The starting design was a 64-residue minibinder that laid its helices against a largely helical face of a GST C-terminal domain-containing protein from Rotaria sordida.

Target sequence: MGTTPQEEALVMMLCEEAHDVRAKFRALCNKPNGGSDAEKNEFLATVLGVFFKQLDALLSKQNRKFAVSDEPTVADFLLYEYIDYCLSFDDEHKLLEQYPNVQQLLQQIQELPELKEYIATTHAQVPINIKSAKFGATVIKQK

Starting binder: GFNFSADDDYSDEEIIRIVYYVFGPTGVPVFLKSIDDDGDREFLIYAMKARAKKKNRERREALR

Here is the predicted structure of the unmutated complex.
Amino acid sequence: MGTTPQEEALVMMLCEEAHDVRAKFRALCNKPNGGSDAEKNEFLATVLGVFFKQLDALLSKQNRKFAVSDEPTVADFLLYEYIDYCLSFDDEHKLLEQYPNVQQLLQQIQELPELKEYIATTHAQVPINIKSAKFGATVIKQK
Amino acid sequence: GFNFSADDDYSDEEIIRIVYYVFGPTGVPVFLKSIDDDGDREFLIYAMKARAKKKNRERREALR
Repeated sequence: MGTTPQEEALVMMLCEEAHDVRAKFRALCNKPNGGSDAEKNEFLATVLGVFFKQLDALLSKQNRKFAVSDEPTVADFLLYEYIDYCLSFDDEHKLLEQYPNVQQLLQQIQELPELKEYIATTHAQVPINIKSAKFGATVIKQK
Repeated sequence: GFNFSADDDYSDEEIIRIVYYVFGPTGVPVFLKSIDDDGDREFLIYAMKARAKKKNRERREALR
């Protein structure tokens, strides 16, 4: 409910960072072939990896249940959604496994009672990008 | 598609009021930017509606 000015500033900062990461991911997904392996690896090493390092460090310094507070904020939902989309490039989550606090945050959001079933069923069947994208315009199915 | 449940009573115009209710005025511009940028709005809109329903239930019980 009520948040402090410091918490509100952190929410805004995290959301802007998430928007920037998602925009770069989206631009890559719109390239011919949906991004080469080299382009995906560069994204993981520079854009997503730098973001994970910064986010993990922030999370490790606080004892809050979520990114800003003991209750979810809009930042937590945006972080979950956008990181989940970017992880489509992270084979077997090899990058994510290096950042345990980020991994824990995603798990906590995924396990929220009001979202758990939606994430596992309905959301899993929604494409991550619009129909014009070269990657993610259809549901990504792994065997 | 997999849009909002038919069980939801809220229109698109009401969603902004819900965001304000759930996350306060700082949440509104963040939410609007997110839904304007691409087709990512299904998850975020669902999450906000679900949080609003939970908060309404808790508020009703607190007012008994």

All structures and binding outcomes here are predictions, with no experiment behind them.

Binder Phe43 sat among target Phe77, Tyr80, Glu81, Tyr118, Ile119 and His123, while binder Phe23, Leu44, Ala47 and Met48 also gathered around target Phe77. Beside this mostly hydrophobic core, binder Asp38 and Asp40 formed salt bridges with target Arg22. Each step altered the parent sequence, meaning the best binder up to that point, and substitutions were carried forward only where stated.

## Step 1: Lys33Leu + Glu42Gln

Binder Lys33 rested on target His19, while binder Glu42 touched target Val126 and made a backbone hydrogen bond to target Tyr118. The modelled interaction got weaker. No reliable pose emerged, leaving the cause unclear.

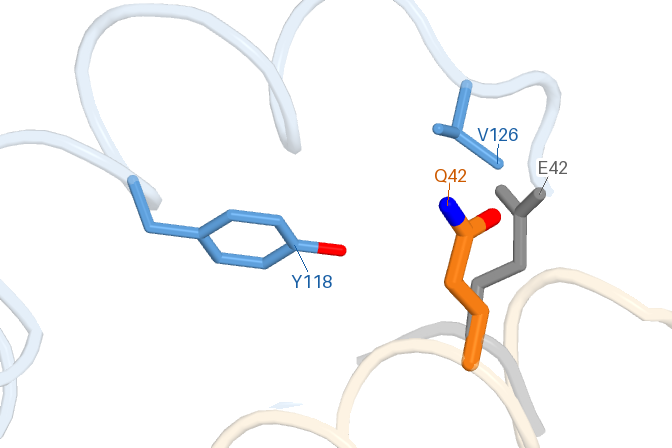
Glu42Gln beside target Tyr118 and Val126, with the old side chain gray, the new one orange and target residues blue. The close-ups each come from a single predicted structure, whose polar contacts are dashed; the discussion ignores those that don't recur across predictions.

## Step 2: Ser34Ala + Phe43Leu

Binder Ser34 hydrogen-bonded to target His19, and binder Phe43 filled the aromatic-lined pocket. Predicted affinity held steady. The alanine only grazed target His19; the leucine lost target Phe77 but kept the other pocket contacts, suggesting that a smaller hydrophobic residue could serve there.

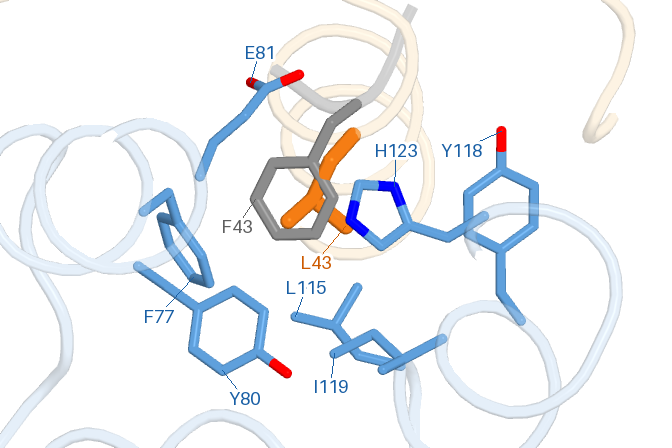
Phe43Leu among target Phe77, Tyr80, Glu81 and Tyr118.

## Step 3: Phe23Tyr + Gly39Ala + Ala47Pro

Binder Phe23 lay against target Thr73, Val74 and Phe77, binder Gly39 had no lasting partner, and binder Ala47 met target Phe77 and Leu115. The variant underperformed badly in silico and could not be placed with confidence. Proline may have disrupted the third helix, though the tyrosine hydroxyl or lost loop flexibility could also have mattered.

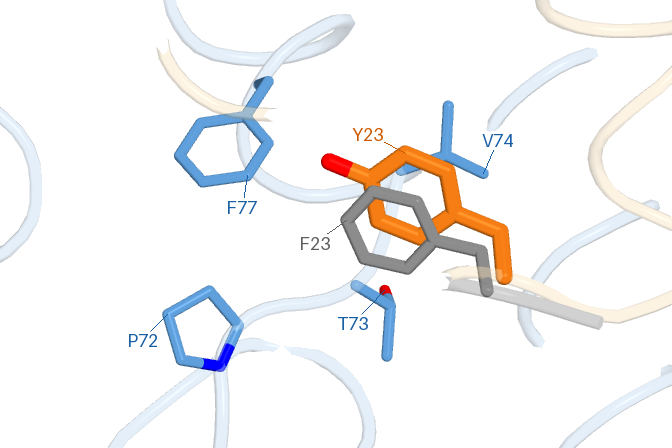
Phe23Tyr near target Thr73, Val74 and Phe77.

## Step 4: Met48Ile + Arg51Phe

Both original residues touched target Phe77, and the arginine also formed salt bridges with target Glu71 and Glu114. The modelled interaction was essentially unchanged. The isoleucine made no stable contact, while the phenylalanine reached target Leu112 and Leu115, perhaps offsetting the lost charge pairs with nonpolar packing.

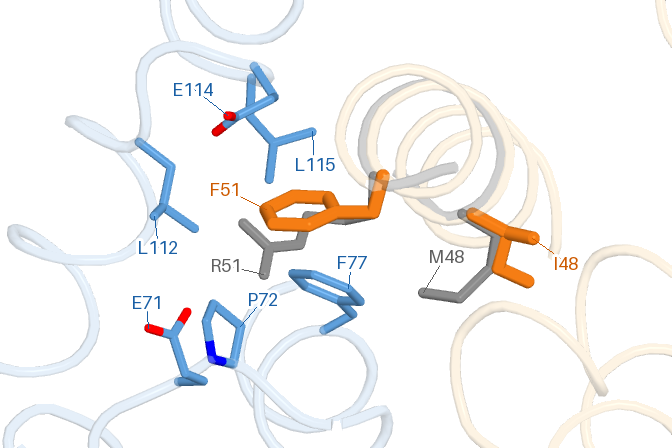
Met48Ile + Arg51Phe with target Glu71, Phe77, Leu112 and Glu114.

## Step 5: Lys33Gln + Phe43Asn

Binder Lys33 leaned on target His19, and binder Phe43 lay between target Phe77 and Tyr118. Predicted affinity fell sharply, and no dependable pose remained. Since leucine had been tolerated, the likeliest problem was a small polar amide in a hydrophobic pocket.

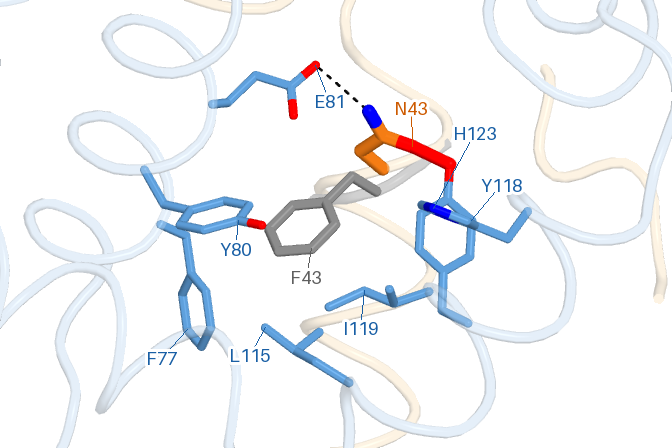
Phe43Asn among target Phe77, Tyr80, Tyr118 and Ile119.

## Step 6: Phe43Tyr + Ala47Arg

Binder Phe43 and Ala47, a helical turn apart, shared target Phe77. The modelled interaction became far weaker. Without a trustworthy pose, one can only infer that the core had little room for an added hydroxyl, a long charged side chain, or both.

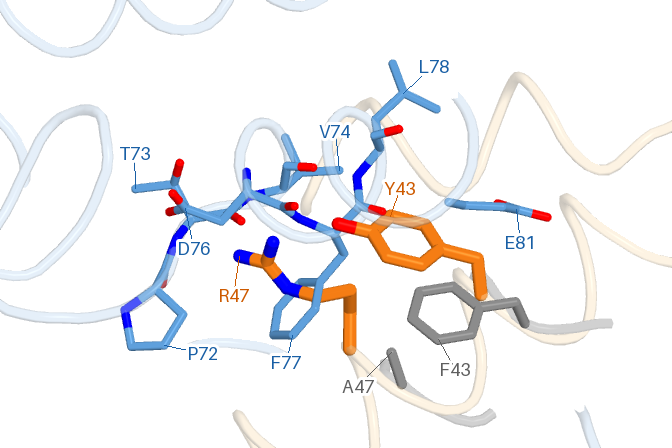
Phe43Tyr + Ala47Arg laid onto the parent's pose, near target Val74, Phe77 and Glu81.

## Step 7: Gly27Leu + Glu42Asp

Binder Gly27 skimmed target Val74, and binder Glu42 engaged target Tyr118 and Val126. This pair underperformed in silico. The leucine reached target Val11, but the aspartate lost the hydrogen bond and packing, and binder Phe23, Thr26 and Val30 each shed contact. Added bulk may have lifted the second helix from the target.

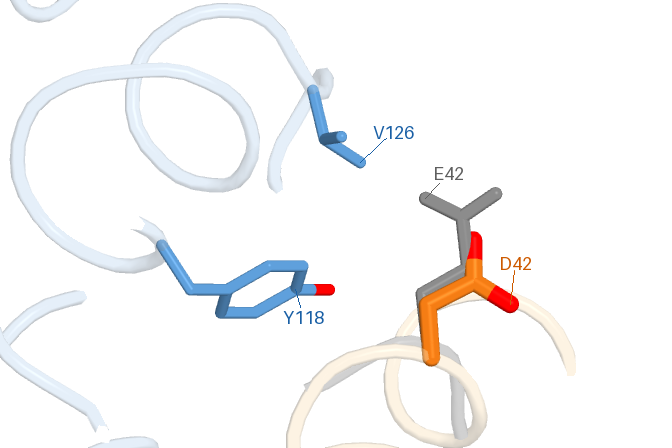
Glu42Asp beside target Tyr118 and Val126.

## Step 8: Thr26Val + Ser34Ala + Glu42Pro

The threonine touched target Met12, the serine bonded to target His19, and the glutamate met target Tyr118 and Val126. Predicted affinity rose, and this variant became the parent sequence. The valine added target Val11, the alanine gave up the hydrogen bond, and the proline preserved the glutamate's contacts. Valine plausibly suited its nonpolar patch, and proline may have steadied the start of the third helix.

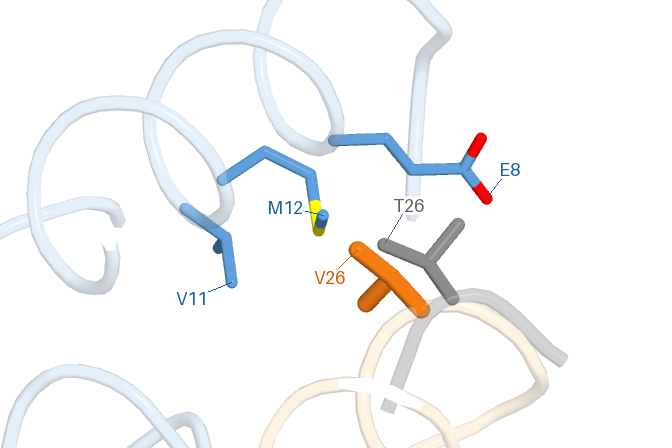
Thr26Val against target Glu8, Val11 and Met12.

## Step 9: Ser11Thr + Val22Ala

Neither binder residue had a persistent target contact. Predicted affinity fell. The replacements had none either, but binder Phe23, Val26 and Ala47 lost some packing. Binder Val22 may have supported the fold, although the contacts offered no direct explanation.

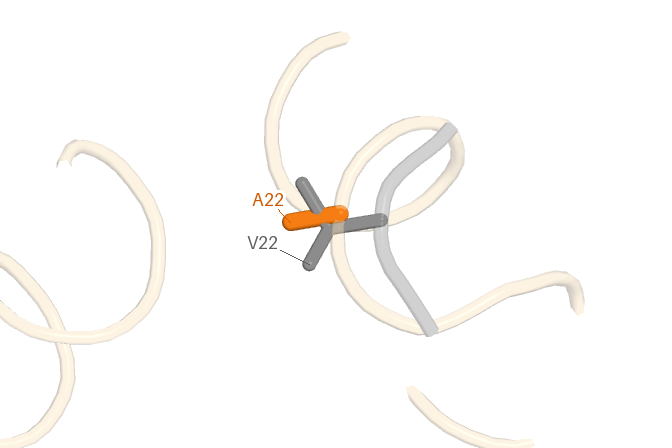
Val22Ala, with no target residue near enough to draw.

## Step 10: Lys33Glu + Ala34Gly

Binder Lys33 contacted target His19, and binder Ala34 brushed target His19, Leu78 and Tyr82. In silico, the variant was level with the parent sequence. The glutamate kept target His19 but approached the like-charged target Glu16, the glycine lost contact, and binder Asp38 and Arg41 lost salt bridges. New packing on target Glu8 and Met12 may have compensated.

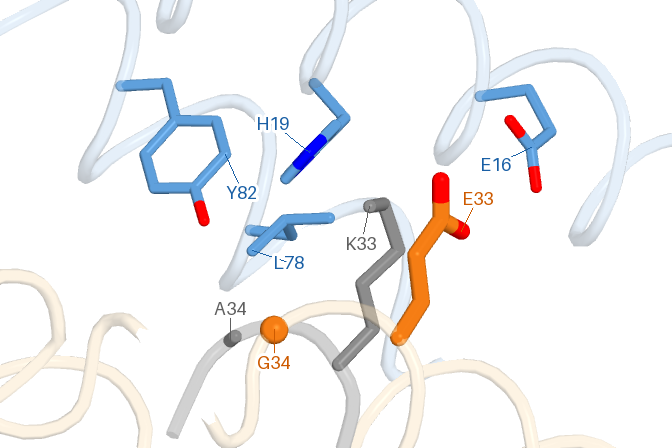
Lys33Glu + Ala34Gly near target Glu16, His19, Leu78 and Tyr82.

## Step 11: Val30Trp + Ala50Tyr

Binder Val30 nestled against target Met12, Cys15 and Val74, and binder Ala50 touched target Glu114. A large drop in predicted affinity followed. The tryptophan traded target Met12 and Val74 for Glu16 and His19, the tyrosine spread over target Leu112 to Glu114, and binder Ala47 lost target Leu115. One or both rings probably prevented close seating.

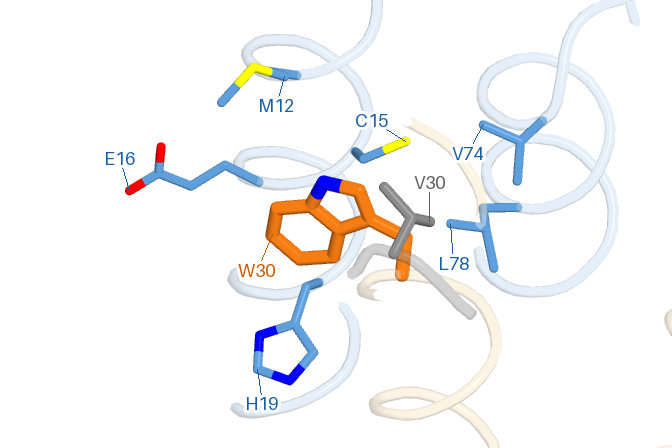
Val30Trp with target Met12, Cys15, His19 and Val74.

## Step 12: Phe23Trp + Ala34Pro + Lys54Arg

The phenylalanine covered target Thr73, Val74 and Phe77, the alanine grazed target His19, and the lysine met target Glu114. The modelled interaction weakened. The tryptophan added target Pro72, but the binder shifted, losing salt bridges to target Arg22 and Glu81. Either the larger ring or a proline within the second helix could have displaced it.

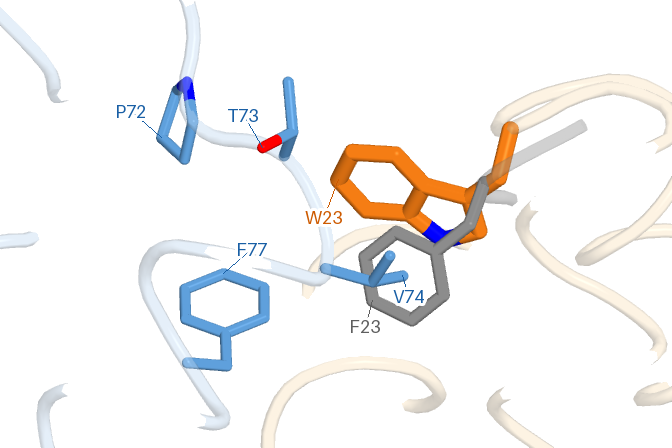
Phe23Trp beside target Pro72, Thr73, Val74 and Phe77.

## Step 13: Lys33Arg + Arg41Ile

Binder Lys33 lay on target His19, and binder Arg41 paired with target Glu81. The variant outperformed the parent sequence in silico and replaced it. The new arginine kept target His19 and added a salt bridge to target Asp20, while the isoleucine lightly touched target Glu81 and Tyr85. The new charge pair and added packing on target Val74 and Leu78 may have outweighed the lost salt bridges.

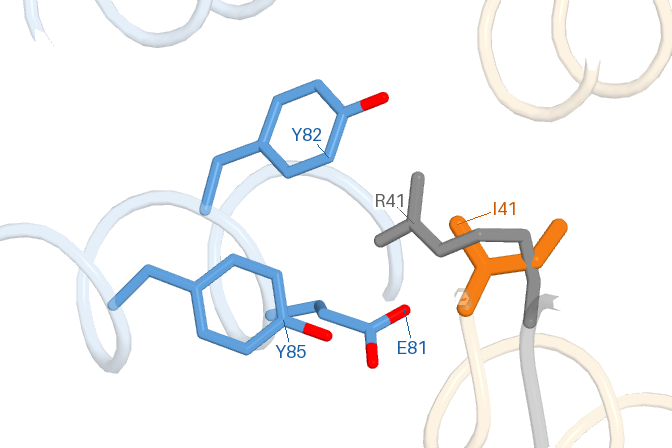
Arg41Ile near target Glu81, Tyr82 and Tyr85.

## Step 14: Phe23Glu + Ala47Leu

Binder Phe23 and Ala47 both bordered target Phe77. Predicted affinity fell steeply, leaving no credible pose. Burying a carboxylate, crowding the alanine's niche, or both were probably responsible.

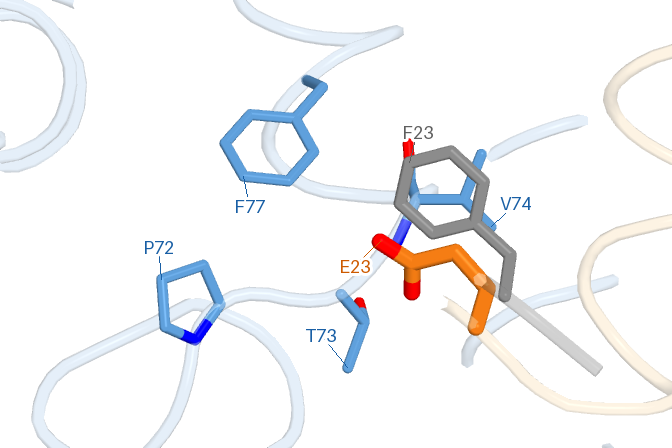
Phe23Glu near target Thr73, Val74 and Phe77.

## Step 15: Asp40Asn + Arg51Met

In this parent sequence, binder Asp40 made a backbone hydrogen bond to target Tyr85; binder Arg51 touched target Pro72 and Phe77 and paired with target Glu114. The modelled interaction got stronger, and both substitutions were kept. The asparagine retained its bond and added hydrogen bonds to the backbone of target Pro127 and Ile128, plausibly because an amide can donate where a carboxylate cannot. The methionine lay against target Phe77 and Glu114.

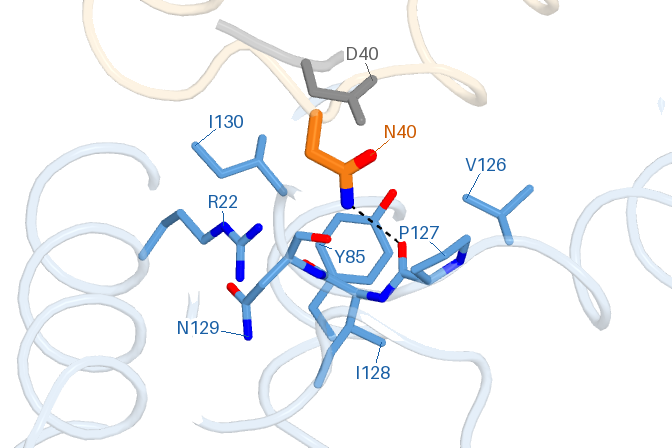
Asp40Asn with target Arg22, Tyr85, Pro127 and Ile128.

## Step 16: Phe23Trp + Asp38Tyr + Met51Ile

Binder Phe23 and Met51 flanked target Phe77, and binder Asp38 formed salt bridges with target Arg22 and Arg26. The combination underperformed in silico. The tryptophan kept the existing contacts, the isoleucine lost target Glu114, and the tyrosine exchanged the salt bridges for packing and a bond to the backbone of target His19. Binder Arg33 also lost target Asp20, so poorer charge pairing was a likely cause.

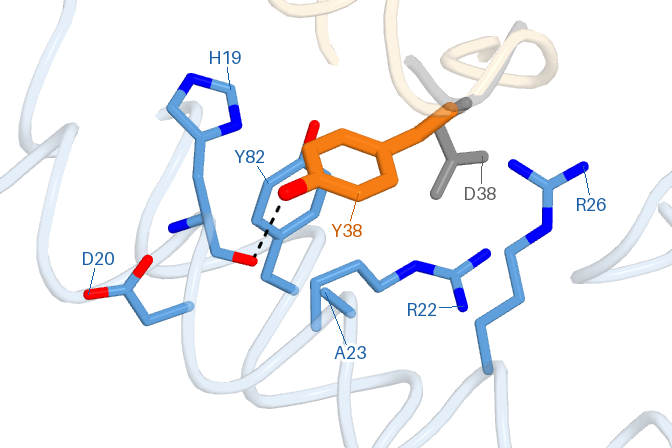
Asp38Tyr among target His19, Asp20, Arg22 and Arg26.

## The final design and what the target favors

The best design came from step 15 and carried Thr26Val + Lys33Arg + Ser34Ala + Asp40Asn + Arg41Ile + Glu42Pro + Arg51Met. It far outperformed the start in silico, with a confidently predicted interface.

Final binder: GFNFSADDDYSDEEIIRIVYYVFGPVGVPVFLRAIDDDGNIPFLIYAMKAMAKKKNRERREALR

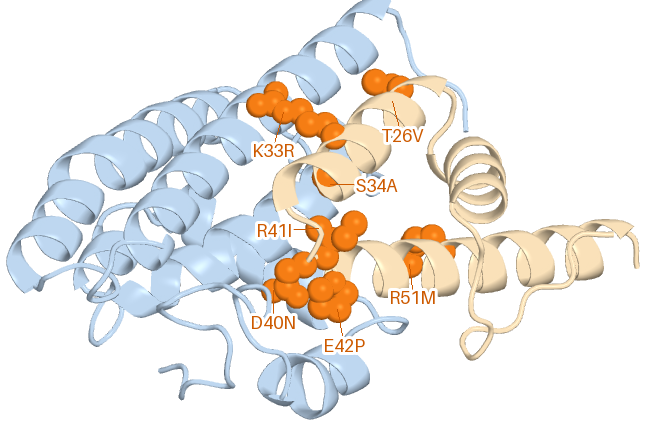
The final complex, with the target pale blue, the binder pale orange and the side chains that differ from the start as orange spheres.

No substitution was tested alone, so preferences at single positions are inferences. The predictions favor a hydrophobic core around target Phe77, Leu115 and Tyr118, carried by binder Phe23, Phe43, Leu44, Tyr46, Ala47 and Met51. Leucine appeared acceptable at binder position 43, and position 51 did not need a charge. Compact valines at binder positions 26 and 30 suited the patch around target Val11, Met12 and Cys15.

At the rim, the predictions favor binder Arg33 facing target Asp20, binder Asp38 facing target Arg22 and Arg26, and an amide at binder position 40 facing the target's loop backbone, followed by binder Ile41 and Pro42. They argue against polar or larger replacements for binder Phe23 and Phe43, anything bulkier than alanine at 47, large rings at 30 and 50 together, and proline inside a helix rather than at its start.